A binder for this site on a BAG domain-containing protein from Glomeraceae had to satisfy two kinds of chemistry at once. The target's helices present hydrophobic side chains, which favor burial, among acidic and basic groups, which are costly to remove from water unless they find a polar partner.

Target sequence: MKDDTATLSSLGIGPSSKVLLMGTKPDDKDLVQTTTGSPEEHALIERISQSIEKTRTNLIPQIESLETSASTFLSNQSTNDDIDKTKSKLIDTHHYIIENLMQTLLTLDDVVCPPEFETARKKRREAVQYTQGLIDRVDSVKDQLLHTSPTEVKN

Starting minibinder: SARRERREELRMWIRIYMKLLPILRPMIREASGADRERYERLYAKVHRQAMDYIAKLRRDLAEDD

In silico complex, binder last:
């Protein structure tokens, strides 16, 4: 809420000519404070941030839990566990997380950033790169699960 | 324009592929043997195709910036 705050400050300081005589035009102050630039750009940045915050809040704990469960599964060669069912559940969890991460990518793609909104465009690119990094991280866990063959036999 | 129509077509295909993935998950879970291997390969192919199309869409958008 940048314009309303700036407008209220101008009105509250004295809408009469006294403020004009003392003052730099409000536009000059806004230009010096780049954070009060375009409200449309701030709205896009907020949409990008909200999408990433939801992804982090909802999926990071599941990713960490998947990583921990996969590490425990790979380290624990105890007998008579239902190894196939446990592995299948971990892979199903991987699929669920990947599908949600791909939805995040599509949500970010739907945020249209005009070329003049360079900060919003940079934030969108960074959010996409972050989300793709999470996908790579989760895919690495699945690759580890799929390579549980008895290849540890060496010479 | 032709570029905008192409991008919308890419989005349509991506959404179609992403709807297939949650359908394939229970099929993999319930299948065994050769059927399960076939469904897992299909899932991996659909997933890779969706990611490839997402990459294409992003590259096209970056070039228009």
């Amino acid at each position: 809420m940048k314009d309303d705050t700036a407008t209220l400050s101008s009105l509250g300081i004295g809408p009469s000519s006294k403020v004009l005589l003392m003052g730099t035009k409000p536009d000059d102050k806004d230009l010096v404070q780049t954070t009060t630039g375009s409200p449309e750009e701030h709205a896009l940045i907020e949409r990008i941030s909200q999408s990433i915050e939801k992804t982090r809040t909802n999926l990071i704990p599941q990713i960490e839990s998947l990583e921990t469960s996969a590490s425990t599964f790979l380290s624990n060669q105890s007998t008579n566990d239902d190894i196939d069912k446990t592995k299948s559940k971990l892979i199903d969890t991987h699929h669920y997380i990947i599908e949600n991460l791909m939805q995040t990518l599509l949500t970010l793609d739907d945020v249209v950033c005009p070329p003049e909104f360079e900060t919003a465009r940079k934030k969108r690119r960074e959010a996409v790169q972050y989300t793709q990094g999470l996908i790579d991280r989760v895919d690495s866990v699945k690759d580890q699960l799929l390579h549980t063959s008895p290849t540890e036999v060496k010479n | 324009s032709a570029r905008r129509e192409r991008r919308e077509e890419l989005r349509m295909w991506i959404r179609i592929y992403m709807k297939l993935l949650p359908i394939l998950r229970p099929m993999i879970r319930e299948a065994s043997g050769a059927d399960r291997e076939r469904y897992e390969r299909l899932y991996a192919k659909v997933h890779r195709q969706a990611m490839d199309y997402i990459a294409k869409l992003r590259r096209d958008l970056a070039e228009d910036d």

All structures and outcomes described here are predictions from models, and none was checked by experiment.

The 65-residue binder met the target with two helices. Its Ile14, Met18, Met51 and Ile54 covered a hydrophobic patch that included the target's Met102, Leu105 and Leu106. On one side, binder arginines paired with the target's Asp92 and Glu99, and on the other with Asp109 and Asp110. Throughout, residues numbered up to 65 are the binder's, and higher numbers are the target's. Each variant was made from the running best, initially the starting design, and compared with it.

## Variant 1: positions 25 and 36

With isoleucine in place of Arg25 and leucine in place of Arg36, predicted affinity fell. Arg25, on the first helix, had formed salt bridges with the target's Asp92 and Glu99 while lying against His95 and Tyr96. Arg36, on the second, had hydrogen-bonded to Ser88. Neither hydrophobic replacement can make such bonds, and neither kept a steady contact. The binder shifted, also losing the hydrogen bond from Tyr43 to Glu99.

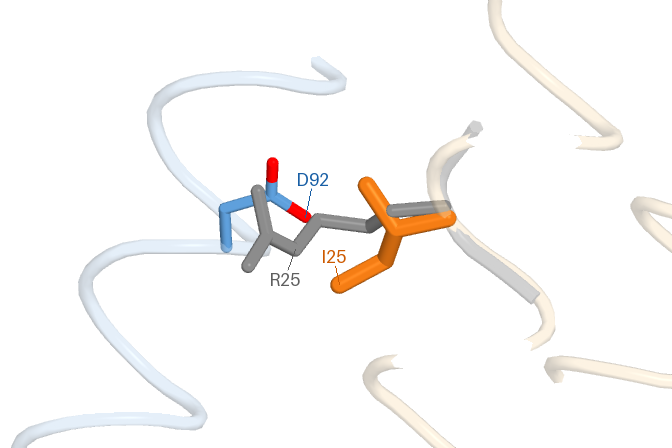
Isoleucine in place of Arg25 near Asp92, with the old binder laid onto the new pose (old side chain gray, new one orange, target residues blue). In every panel, a dashed line is a polar contact in that particular model; the discussion ignores those that don't recur across predictions.

## Variant 2: positions 25 and 65

Threonine in place of Arg25 and leucine in place of Asp65 gave a variant that ranked lower. Asp65, the binder's last residue, had paired with the target's Arg121, so the mutations removed charge partners at both ends of the interface. The model could not place this binder reliably, leaving the new contacts unknown.

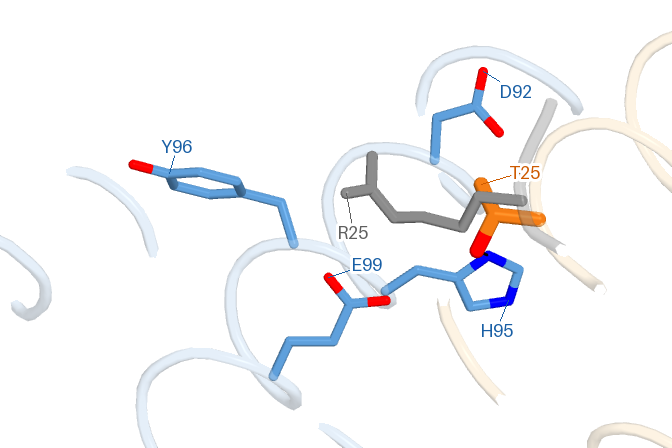
Threonine in place of Arg25, with the target's Asp92, His95, Tyr96 and Glu99.

## Variant 3: positions 11, 29 and 54

Lysine in place of both Arg11 and Arg29, with tryptophan in place of Ile54, left predicted affinity about the same. Lys11 kept the salt bridge to the target's Asp109 and added one to Asp110, whereas Lys29 only grazed its former partner, Asp92. The broad ring of Trp54 stayed on Leu105 and extended to Asp109 and Val128. Gains and losses may have cancelled, and the mutations were not kept.

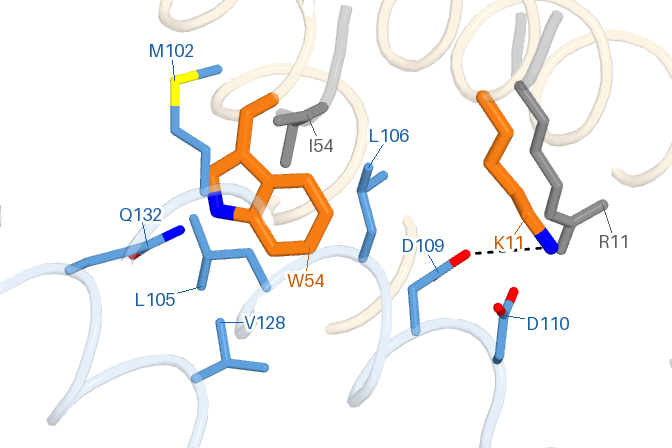
Tryptophan in place of Ile54 and lysine in place of Arg11, with the target's Leu105, Asp109, Asp110 and Val128.

## Variant 4: positions 25 and 65

A variant with tyrosine in place of Arg25 and valine in place of Asp65 was predicted to bind worse. No dependable pose emerged. Tyrosine is large and can donate a hydrogen bond, but it lacks the positive charge that had complemented the target's Asp92 and Glu99. Valine likewise offered no charge to Arg121.

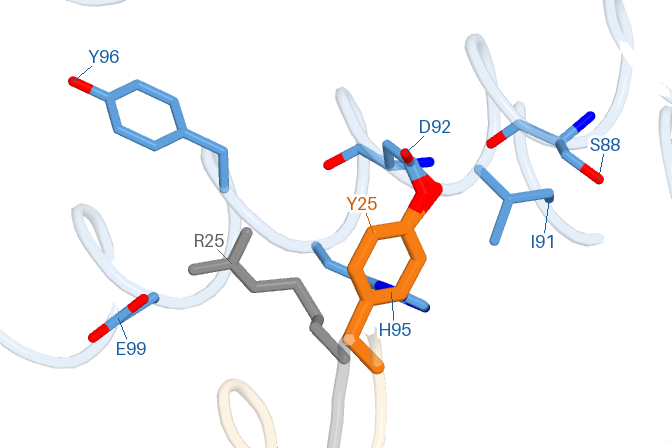
Tyrosine in place of Arg25, with the target's Asp92, His95, Tyr96 and Glu99.

## Variant 5: positions 22 and 36

Valine in place of Pro22 and aspartate in place of Arg36 lowered predicted affinity sharply. Pro22 had only brushed the target's Glu99, and Arg36 had bonded to Ser88. A short, negative side chain may be poorly suited to this acidic end of the site, but the binder's position was too uncertain to confirm that or to separate the mutations.

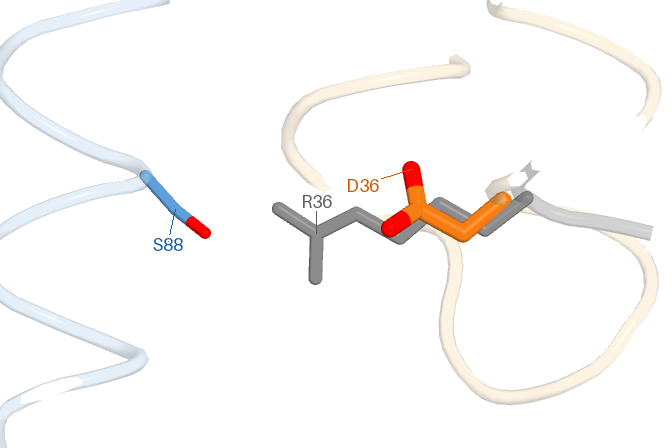
Aspartate in place of Arg36 near the target's Ser88, with the variant laid onto the earlier pose.

## Variant 6: positions 25 and 57

With glutamate in place of Arg25 and glutamine in place of Leu57, the design ranked far lower. The model found no convincing arrangement. In the old pose, Glu25 would have faced the like charges of the target's Asp92 and Glu99, so repulsion was a plausible cause. Leu57, which had rested against Asp109, could also have mattered.

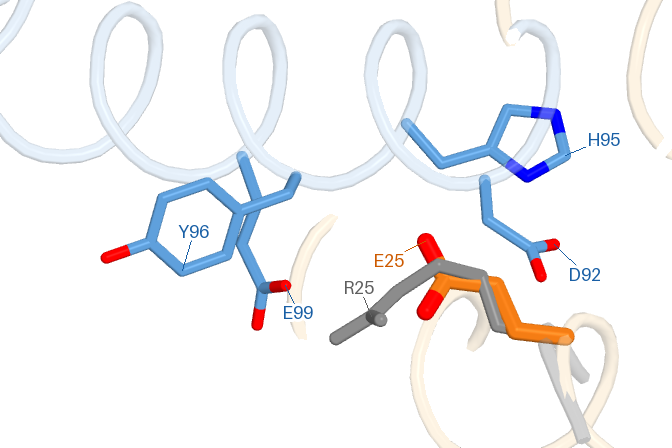
Glutamate in place of Arg25, with the target's Asp92, His95, Tyr96 and Glu99.

## Variant 7: positions 47 and 50

Asparagine in place of His47 and methionine in place of Ala50 caused predicted affinity to fall. The ring of His47 had lain on the target's Ile98, and Ala50 had just reached Met102. Asparagine offers little surface to a hydrophobic neighbor, and methionine might have crowded the space, although the pose was too doubtful to test either idea.

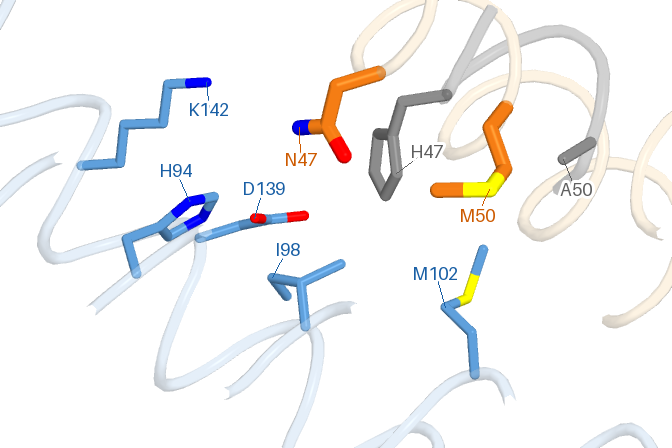
Asparagine in place of His47 and methionine in place of Ala50, near the target's Ile98 and Met102.

## Variant 8: positions 21 and 43

Phenylalanine in place of Leu21 and histidine in place of Tyr43 made little difference to the ranking. Phe21 retained contact with the target's Glu99 and reached Met102 as well. His43 stayed against His95 and hydrogen-bonded to it, giving up tyrosine's bond to Glu99. Meanwhile Arg25 lost some of its packing. The starting design remained the running best.

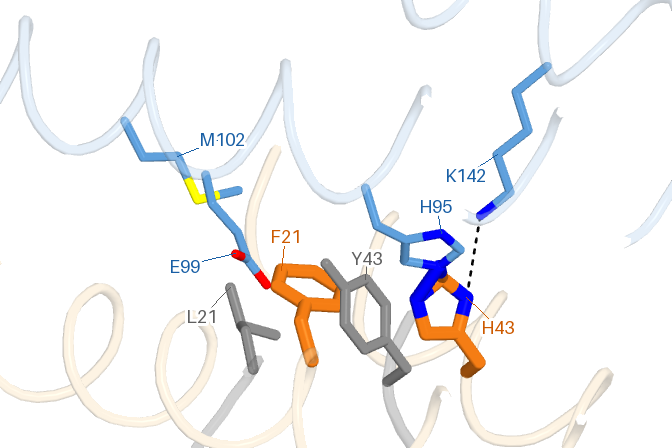
Histidine in place of Tyr43 and phenylalanine in place of Leu21, with the target's His95, Glu99 and Met102.

## Variant 9: positions 47 and 54

With tyrosine in place of His47 and arginine in place of Ile54, predicted affinity rose sharply. Both positions lie on the second helix. Tyr47 covered the target's Ile98, as histidine had. Arg54 preserved the contact with Leu105, extended it to Leu106 and formed a salt bridge with Asp109. Arginine can suit such a boundary because its hydrocarbon stem lies on nonpolar surface while its tip reaches an acid.

Elsewhere, the binder's Glu40 gained a hydrogen bond to His95, Arg11 gave up its pairing with Asp109, and Met51 left Ile135. Neither mutation could be credited alone, and both were carried forward in the new running best.

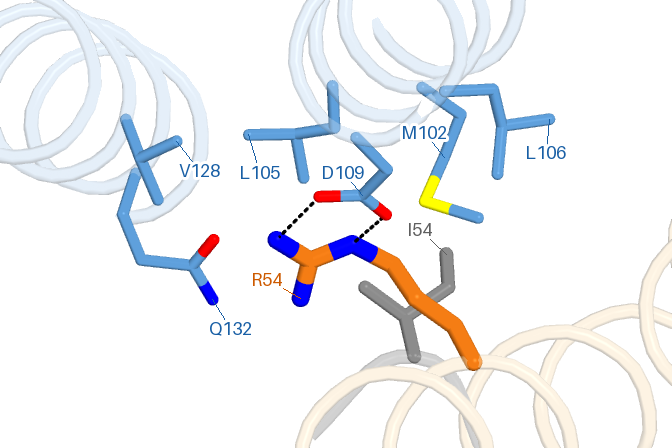
Arginine in place of Ile54, with the target's Leu105, Leu106 and Asp109.

## Variant 10: positions 11, 14 and 47

Glutamine in place of Arg11, valine in place of Ile14 and phenylalanine in place of Tyr47 ranked below the running best. Neutral Gln11 lost the salt bridge that arginine had been making with the target's Asp110, although the binder's Arg15 took one up. Val14 still met Leu106 with a smaller side chain, and Phe47 touched both Ile98 and Met102. The lost charge, bulk or hydroxyl could each have contributed.

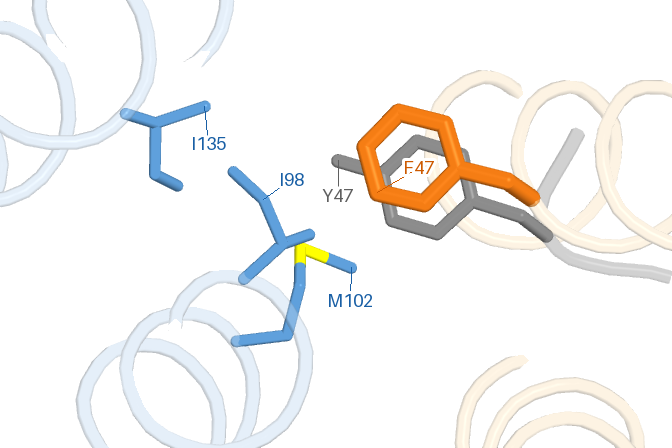
Phenylalanine in place of Tyr47, with the target's Ile98, Met102 and Ile135.

## Variant 11: positions 36, 43 and 65

The modelled interface deteriorated greatly with glutamine in place of Arg36, alanine in place of Tyr43 and tyrosine in place of Asp65. Gln36 and Ala43 made no lasting contact, removing the bonds to the target's Ser88 and Glu99 and the cover over His95. The binder adopted a different pose, in which Tyr65 lay against Arg124, Arg125 and Val128 without aspartate's salt bridges to Arg121 and Arg124. That new packing apparently could not offset the losses.

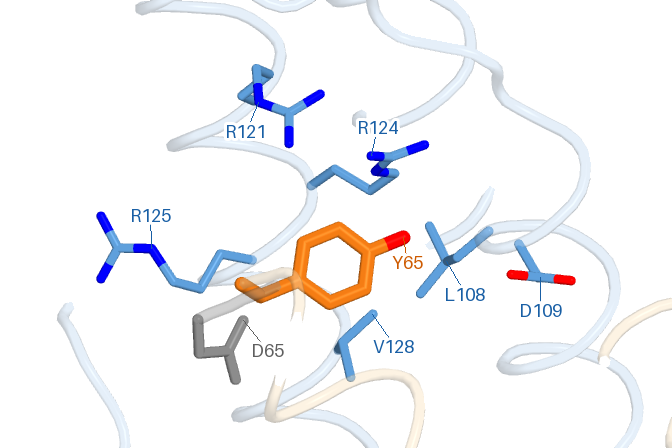
Tyrosine in place of Asp65 near the target's Arg121, Arg124, Arg125 and Val128, with the old binder laid onto the new pose.

## Variant 12: positions 51 and 54

Histidine in place of Met51 and tyrosine in place of Arg54 were together predicted to bind worse. His51 scarcely reached the target's Met102, on which flexible methionine had rested. Tyr54 kept Leu105 but lost Leu106, and it exchanged the salt bridge to Asp109 for a hydrogen bond. Poorer coverage of the hydrophobic patch was one possible explanation.

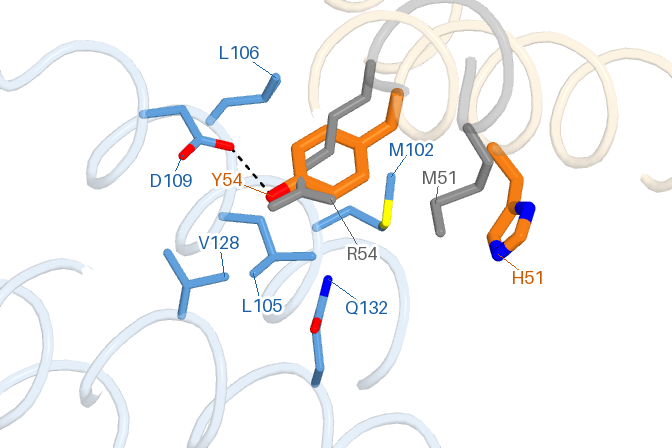
Tyrosine in place of Arg54 and histidine in place of Met51, with the target's Met102, Leu105, Leu106 and Asp109.

## Variant 13: positions 21 and 54

When histidine was put in place of both Leu21 and Arg54, predicted affinity fell steeply. His21 touched the target's Glu99 and Met102, just as phenylalanine had in variant 8, but with a more polar ring that is harder to bury. His54 stayed on Leu105, lost Leu106 and made a hydrogen bond to Asp109 instead of a salt bridge. Other contacts were gained, so the contacts alone did not explain the size of the fall.

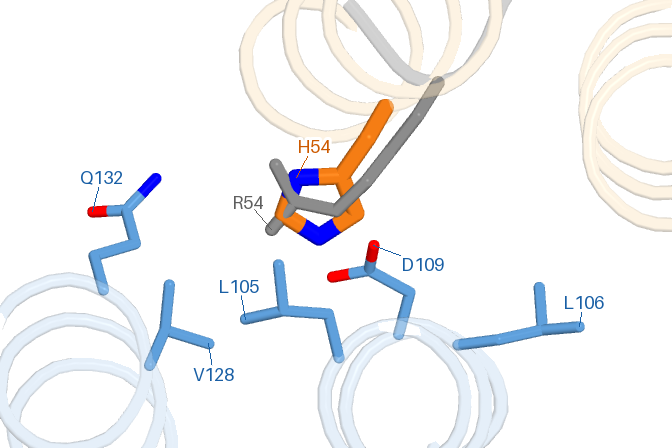
Histidine in place of Arg54, with the target's Leu105, Leu106 and Asp109.

## Variant 14: positions 21 and 37

Asparagine in place of Leu21 and lysine in place of Glu37 ranked far lower. No trustworthy pose was obtained. Glu37 had made no stable contact with the target, whereas Leu21 had lain against Glu99. Taken with variants 8 and 13, this suggested that position 21 prefers a nonpolar side chain, although an indirect effect of reversing the charge at 37 remained possible.

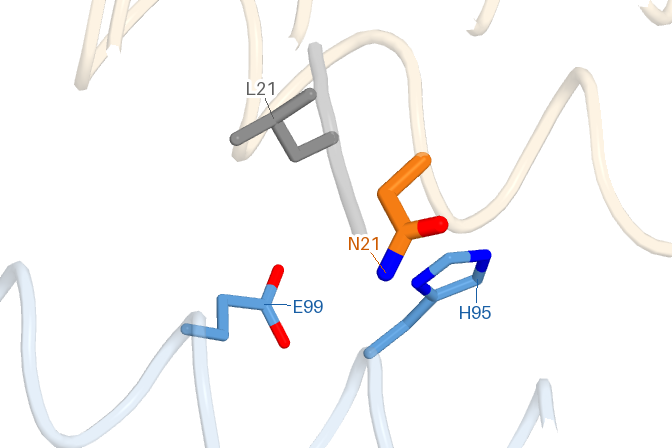
Asparagine in place of Leu21, with the target's His95 and Glu99.

## Variant 15: positions 51, 58 and 61

With lysine in place of Met51, tyrosine in place of Arg58 and isoleucine in place of Leu61, the modelled interface improved. Lys51 kept methionine's contact with the target's Met102 and added a salt bridge to Asp139, again matching a long, positive side chain to a hydrophobic edge beside an acid. Tyr58 gave up arginine's pairing with Asp109 and settled on Val128. Ile61 rested against Asp109, which leucine had hardly reached. The binder's Tyr43 also gained contact with Ile98 and a bond to the backbone of His95. The individual contributions were unresolved, and all three mutations entered the running best.

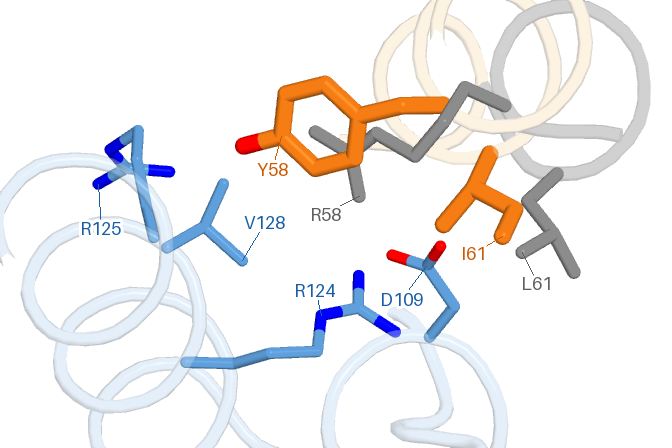
Tyrosine in place of Arg58 and isoleucine in place of Leu61, with the target's Asp109, Arg124, Arg125 and Val128.

## Variant 16: positions 22, 40 and 54

Glycine in place of Pro22, serine in place of Glu40 and histidine in place of Arg54 left the ranking essentially unchanged. Position 22 remained peripheral, and Ser40 lost the bond to the target's His95. His54 again lay on Leu105 and hydrogen-bonded to Asp109. Arg25 lost its salt bridge to Glu99, while Arg15 gained one to Asp110. Histidine at 54 was thus tolerated here, which pointed toward His21 as the greater problem in variant 13, though the backgrounds differed. The running best was retained.

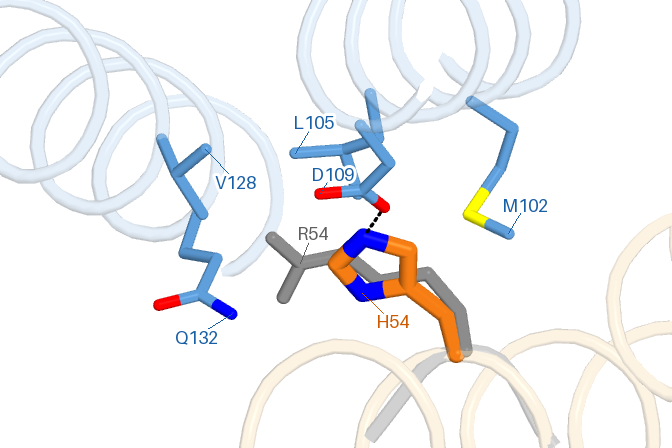
Histidine in place of Arg54 near the target's Leu105 and Asp109, with the old binder laid onto the new pose.

## Variant 17: positions 25 and 47

A design with valine in place of Arg25 and histidine in place of Tyr47 was predicted to bind much worse. Val25 touched only the target's His95, abandoning Asp92, Tyr96 and Glu99. His47 still covered Ile98 and Met102 but fell short of Asp139, to which Tyr47 hydrogen-bonded in the running best. The binder's Met18, Arg29 and Tyr43 also lost packing, suggesting that the disruption spread along both helices.

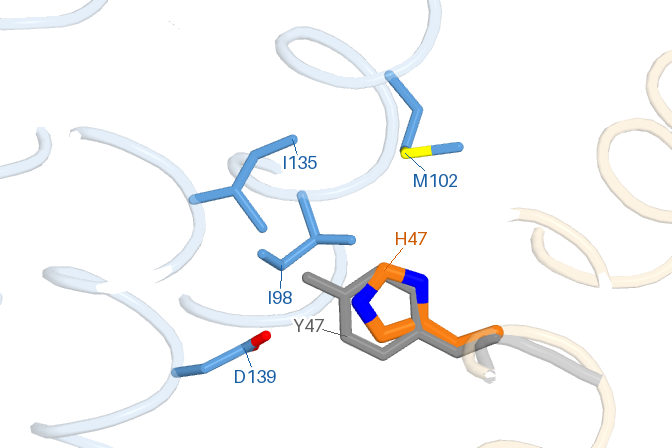
Histidine in place of Tyr47 near the target's Ile98, Met102 and Asp139, with the old binder laid onto the new pose.

## Variant 18: positions 22, 54 and 58

Predicted affinity held roughly level with isoleucine in place of Pro22, tyrosine in place of Arg54 and arginine in place of Tyr58. Ile22 only skimmed the target's Glu99. Tyr54 covered Leu105 and Val128 without pairing with Asp109, and Arg58 stayed on Val128 but approached the like charge of Arg124. Compensation may have come from the first helix, where Arg11 moved from Asp110 to Asp109 and Arg15 paired with Asp110. These mutations were not adopted.

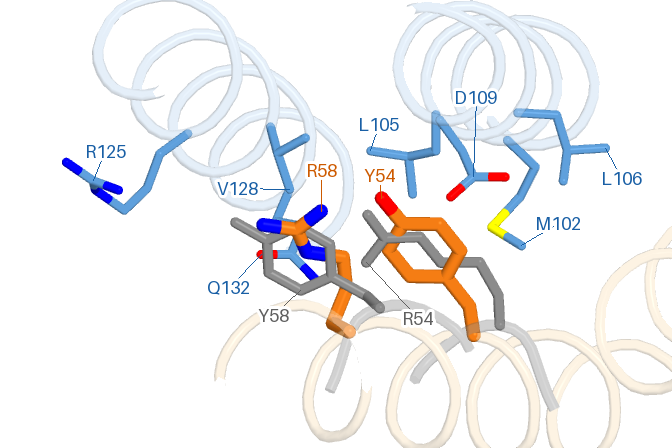
Tyrosine in place of Arg54 and arginine in place of Tyr58, with the target's Leu105, Asp109 and Val128.

The best design overall was variant 15, which ranked far above the start and had a confidently modelled interface. It carried Tyr47, Lys51, Arg54, Tyr58 and Ile61, all on the second helix.

Final sequence: SARRERREELRMWIRIYMKLLPILRPMIREASGADRERYERLYAKVYRQAKDYRAKLYRDIAEDD

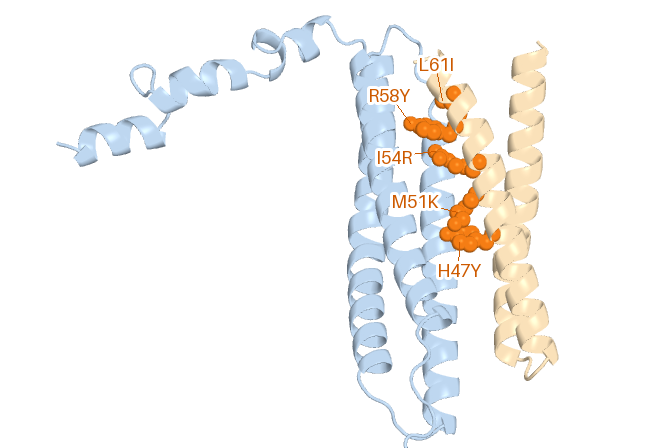
The final complex, with the target pale blue, the binder pale orange and side chains that differ from the start as orange spheres.

The predictions favored a binder that covered the target's hydrophobic center and supplied complementary charges around it. Arginine at binder position 25, facing Asp92 and Glu99, had the most consistent support: every variant that replaced it ranked lower, though each carried another mutation. Nonpolar side chains at 14, 18 and 21 suited the surface from Leu106 to Glu99, and tyrosines at 43, 47 and 58 covered His95, Ile98 and Val128, the first two also bonding to acids. Long, positive side chains at 51 and 54 joined packing on Met102 and Leu105 to salt bridges with Asp139 and Asp109. Position 54 accepted aromatic rings too, in some cases while Arg11 or Arg15 served the nearby acids. At the edges, the favored design kept Arg29 for Asp92, Arg36 for Ser88 and Asp65 for the target's arginine cluster.

With the caution that mutations were always combined, the models argued against neutral or acidic residues at 25 and 36, polar residues at 21, small side chains at 43 and 47, and loss of the acid at 65.